A loop proline lay among the strands of this site on bacterial dTDP-4-dehydrorhamnose 3,5-epimerase, with the starting nanobody's CDR2 gathered around it.

Target sequence: MKITATKIAGAYIVKREPFADERGTFSRMFCRRELEAVGLCGEIAQMNLSTNRYKGTLRGLHTQFGDAAEDKLVMCIQGEIFDVCVDVRKDSPTYLQWVGETLSAENGIGLYVPKGCAHGYLTLTDNTQVLYLVTQYYTPDTEVGYRFDDPAFGIVWPMVPPYIMSEKDKNWG

Starting nanobody (VHH): QVQLVETGGGLVQPGGSLRLSCTASGFDFSIRLMTWYRQAPGKQRELVAVITSSGGYTNYTDSVRGRFTISRDNTKNMVYLQMNSLKPEDTAVYYCNVNSSGSWGQGTQVTVSS

Predicted structure:
């Protein structure tokens, strides 16, 4: 895997490096050793799959706080999403800044979202599948949400609203 | 090291057109979202346009929607801003940026004056 730092400390672009032959491709999607070599957590507690029927579906922004705080490696295994990490660590030099990347099955790009950052995504195609590797158990009592359109973040989404969202995600704030 | 070089600015009359170019280096351009920002004298930088890494999706601030078009050429590591129907309010220094970087170029001055 090719692991590239972003301006947000602990947030990394993680690119798959497929080995190809006449049958297709083989690629490592996760490697504890490679993540730990750059100081990232390789201790996966849960692997989750999110599926979305329609493009223009927005999930997030979410984080878990305290002892349930988690790192996430987010990958798109079918279709295409725009994936966002927002730095909500109050003492960070990048506080309230965001990074966003297009993740797709084709481009093999994942986003590593560190503890103390909020995460969300917008689907760019119908029938997307998003795979999460997370370092903590889902702990709903510790979940905090942030509005996708909070002017303090200034996130630029590559599609015009309205988006398909859960009632919970519509009502953060 | 991320380097961004903006060109194509100049003086133009209201209703005129300009095409800005940005040459990018020091990062994997083909996988990154690119943006244009502008800064008028005494104001904060504001977003103008965004384009996804493939070029398949774009968005614009409301004041330029329908007048400006962002595009990119991943084979040349370039992003463009076609500006049509220019107004005096568009007068600013224009900057391209890679969202995940804290680095800025010098920008290119656009002046719309009759």

Every structure and binding verdict here came from a computed interface, not a measurement. Numbering is sequential along each chain and follows no antibody scheme.

That proline was target P158. Elsewhere, the binder's CDR1 met target I13, F82, E101 and I109, while CDR3 lay against target K7 and the W98 to G100 strand. Each trial edited the baseline, meaning the best design so far.

When Y57->V went into the binder, predicted affinity fell. The CDR2 tyrosine had hydrogen-bonded to the backbone of target L124 and rested against L124, P158 and M159. The variant could not be placed reliably, but valine presumably lacked the reach and the hydroxyl for that job.

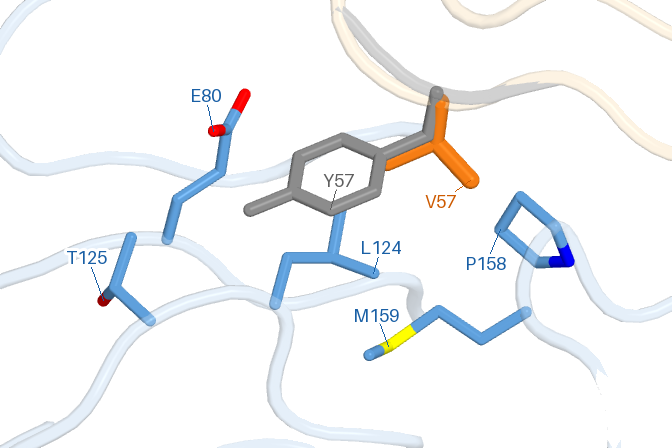
Y57->V overlaid on the earlier pose, with the old side chain gray, the new one orange, and target residues including L124, P158 and M159 blue. Only one of the repeated predictions is pictured each time, with dashes for its possible hydrogen bonds; the text follows the consensus of the predictions, so the two can differ.

Modeling suggested that, upon D28->S, the binder lost affinity. This CDR1 aspartate had only grazed target K15, and the variant had no dependable pose. Removing a negative charge near the lysine may have cost some attraction.

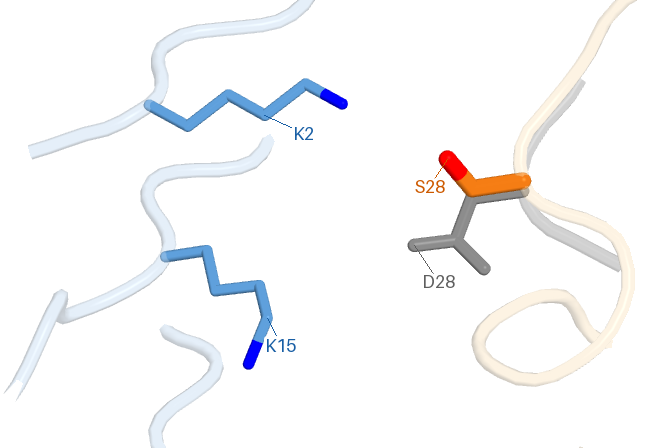
D28->S with target K2 and K15.

Next came N99->R, which hurt predicted binding. In CDR3, the asparagine had hydrogen-bonded to the backbone of target W98 and G100, while its own backbone bonded to target K7. The variant's placement was uncertain; arginine was perhaps too long to fit so close to the strand.

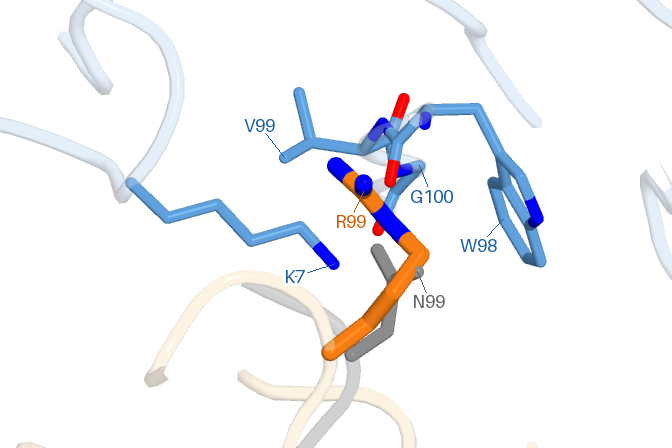
N99->R overlaid on the earlier pose, with target K7, W98, V99 and G100.

Relative to the baseline, N59->F was predicted to bind worse. The CDR2 asparagine had touched target P158 and hydrogen-bonded to the W157 backbone. No trustworthy pose emerged, but a phenyl ring has no polar group to supply that bond.

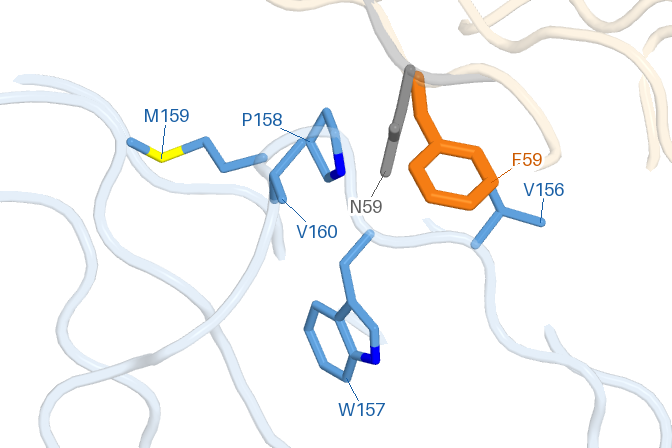
N59->F overlaid on the earlier pose, with target V156 through V160.

The short version for T58->V: likely no change in predicted binding. Threonine and valine, similar in size and branching, each only brushed target P158 from CDR2, so the hydroxyl seemed dispensable. The starting design remained the baseline.

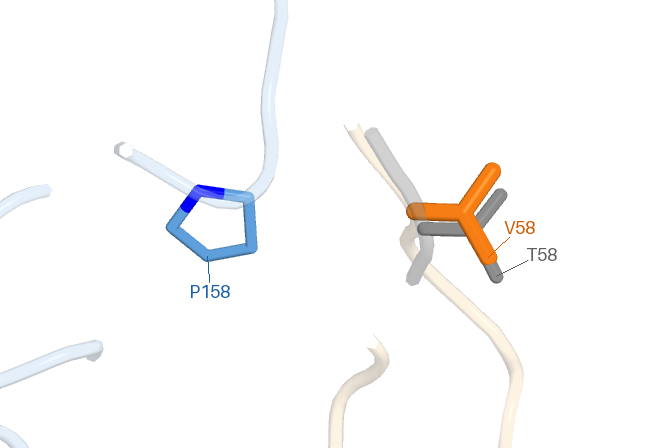
T58->V with target P158.

With T58->F in the binder, predicted affinity rose sharply, and the edit was carried forward. A glancing contact became a backbone-to-backbone hydrogen bond with target P158. Binder V50 also gained packing against target P158, binder I31 reached target N107, and the binder's L33 backbone bonded to target E101, although binder N99 lost its bond to target W98. Since the new bond at position 58 used the main chain, the ring may have acted indirectly, by changing how CDR2 sat.

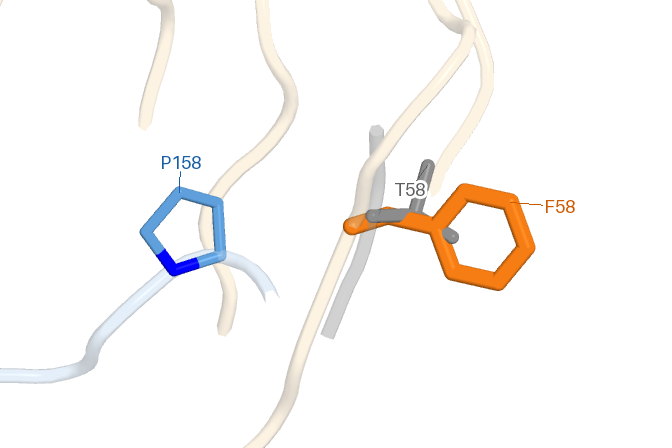
T58->F with target P158.

Modeling indicated that, upon S101->Y, the binder gained affinity, and this became the baseline. Both residues at this CDR3 position barely reached target K7. Binder L33 picked up packing against target E101, but the local contacts did not explain the gain.

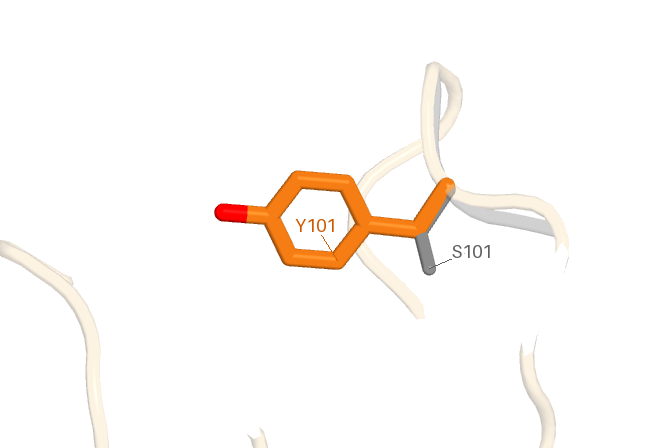
S101->Y, with no target residue near enough to be drawn.

As for S53->I, it hurt predicted binding badly. The CDR2 serine had skimmed target E80 and T102. Isoleucine packed against T102, and binder N99 regained its bond to target W98, but binder R32 lost its salt bridge and packing with target E101, and binder I31 left target N107. The added bulk may have pushed CDR1 out of place.

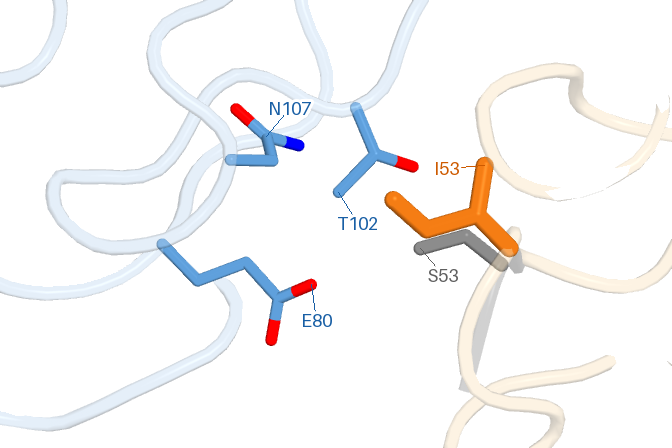
S53->I with target E80, T102 and N107.

Compared with the baseline, T52->Q was expected to bind worse. This CDR2 position traded packing on target P158 for L124. Binder N99 and S100 gained hydrogen bonds, but binder R32 and L33 lost packing against target E101, and L33 lost its backbone bond there too. The shorter threonine apparently fitted better beside the proline.

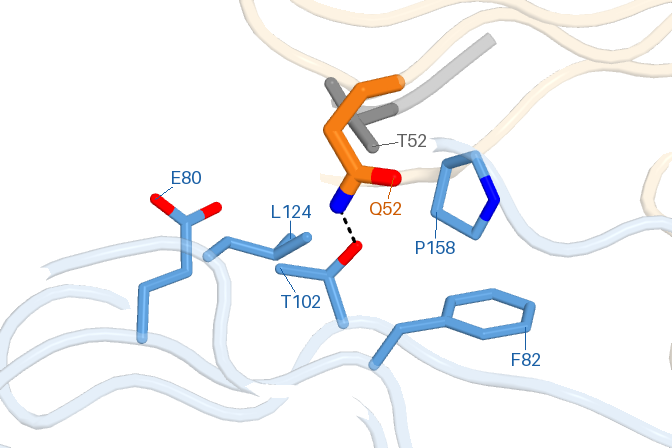
T52->Q with target E80, F82, T102, L124 and P158.

The verdict on N59->M: much worse predicted binding. Methionine lay along target P158, M159 and V160, but the asparagine's bond to the target W157 backbone disappeared, as did the backbone bond between binder F58 and target P158. Hydrophobic contact seemed a poor substitute for those polar links.

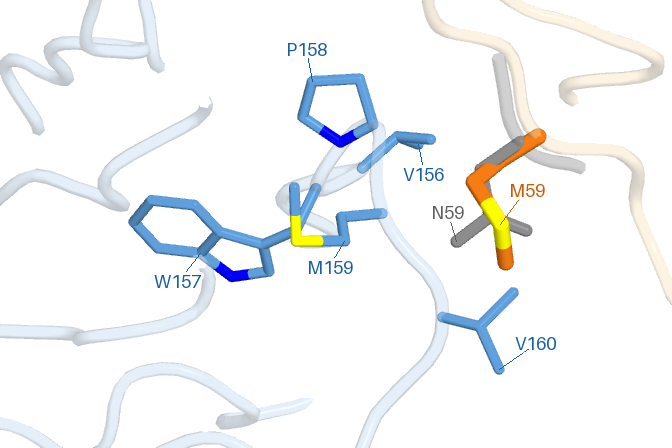
N59->M with target V156 through V160.

When L33->Y was introduced, predicted affinity fell steeply. The CDR1 leucine had packed against target F82 and E101, with a backbone hydrogen bond to the latter. Tyrosine kept F82, reached target P158 and bonded to the V156 backbone, but gave up E101. The larger ring may have drawn this position away from the strand.

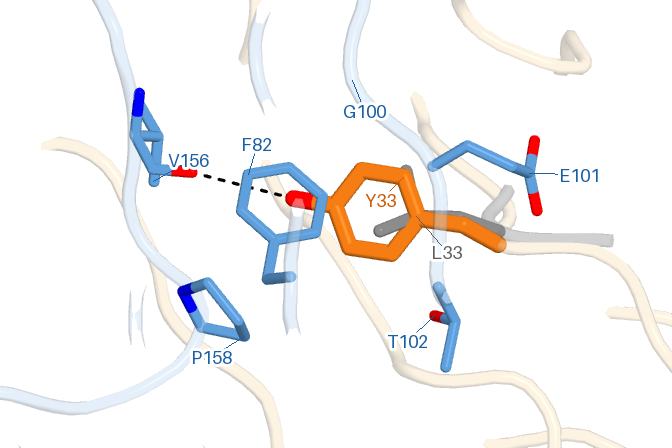
L33->Y with target residues including F82, E101, V156 and P158.

In the model, R32->H brought a gain in affinity, and the edit joined the baseline. In CDR1, histidine replaced arginine's salt bridge to target E101 with a hydrogen bond and kept the packing. Binder D28 formed a salt bridge with target K15, while binder L33 packed against target W98 and binder N99 bonded to its backbone again. Binder I31 lost contact with target K15 and N107, and binder L33 stopped packing against target E101. The more compact side chain plausibly let its neighbors settle more favorably.

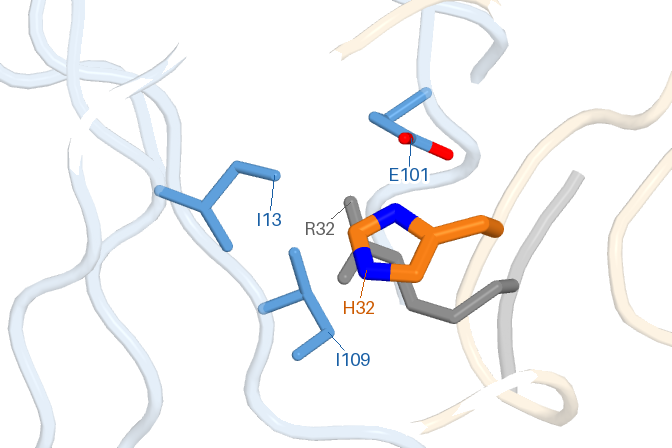
R32->H with target I13, E101 and I109.

Then came F58->Y, which left predicted binding about the same. The backbone bond from CDR2 to target P158 persisted, and the added hydroxyl found no evident partner. The baseline kept phenylalanine.

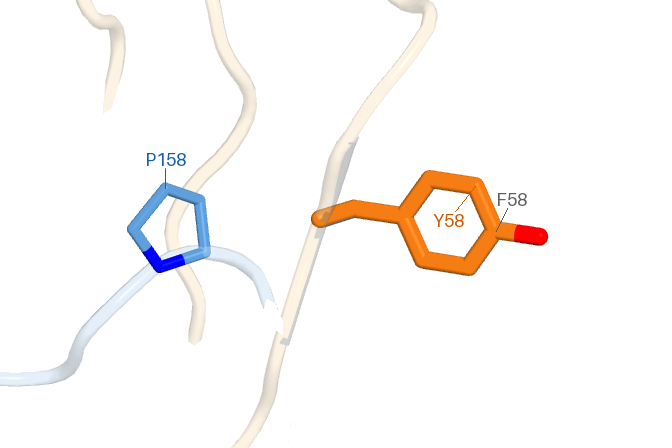
F58->Y with target P158.

Against the baseline, N59->Y was predicted to bind less well. Tyrosine touched target P158 and V160 but lacked the asparagine's bond to the W157 backbone. Binder Y57 lost its packing and F58 its backbone bond at target P158, and binder N99 lost its bond to target G100. As with phenylalanine and methionine, a larger residue seemed unable to stand in for the small amide.

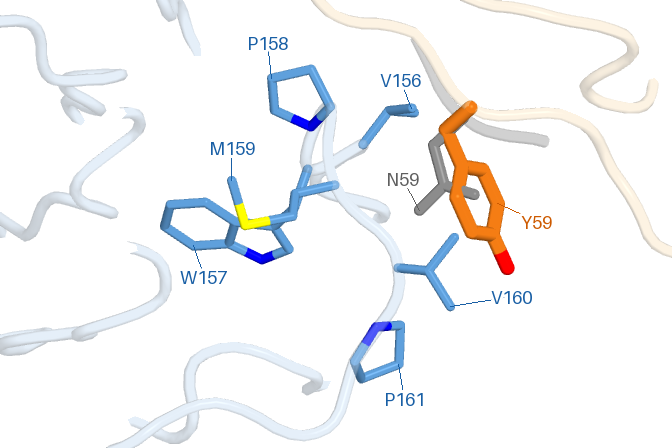
N59->Y with target V156 through P161.

In short, for I31->T: likely no change in predicted binding. Either side chain rested against target I109 from CDR1, suggesting that a smaller branched residue sufficed. The baseline kept isoleucine.

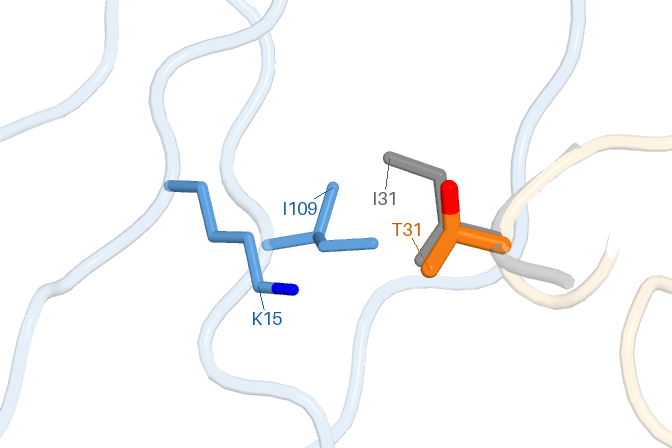
I31->T with target K15 and I109.

The best design carried R32->H/T58->F/S101->Y. It was predicted to bind far better than the start, and its interface was modeled with confidence.

Final sequence: QVQLVETGGGLVQPGGSLRLSCTASGFDFSIHLMTWYRQAPGKQRELVAVITSSGGYFNYTDSVRGRFTISRDNTKNMVYLQMNSLKPEDTAVYYCNVNSYGSWGQGTQVTVSS

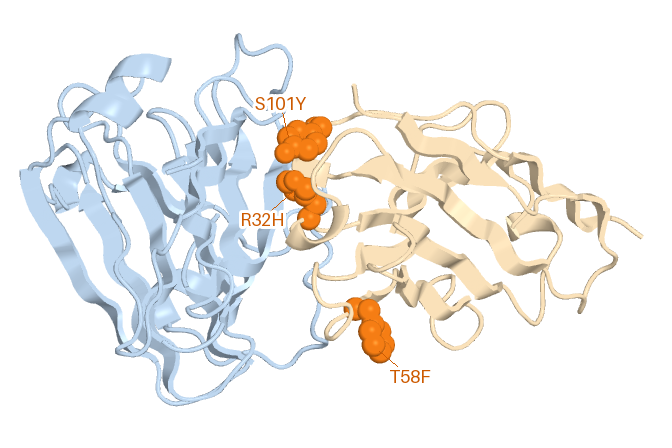
The final complex, with the target pale blue, the binder pale orange and the side chains changed by R32->H/T58->F/S101->Y as orange spheres.

The predictions favored a binder that hydrogen-bonded to the target's backbone and packed closely around target P158. In CDR2, that meant tyrosine at 57 reaching target L124, an aromatic residue at 58 with its backbone bonded to target P158, and asparagine at 59 for target W157. Binder L47, V50 and T52 supplied packing against target V156 and P158.

On the strands, the models preferred histidine at binder 32 for target E101, leucine at binder 33 for target F82 and W98, and aspartate at binder 28 near target K15. Binder 31 accepted isoleucine or threonine. In CDR3, they favored asparagine at 99 for its bonds to the target backbone and tyrosine at 101, which rested against target T4 in the final model.

The changes to avoid, by these predictions, were shortening binder Y57, removing the charge of binder D28, and adding bulk at binder 33, 52, 53, 59 or 99. New packing did not appear to repay the loss of polar links to target W157, P158 or E101.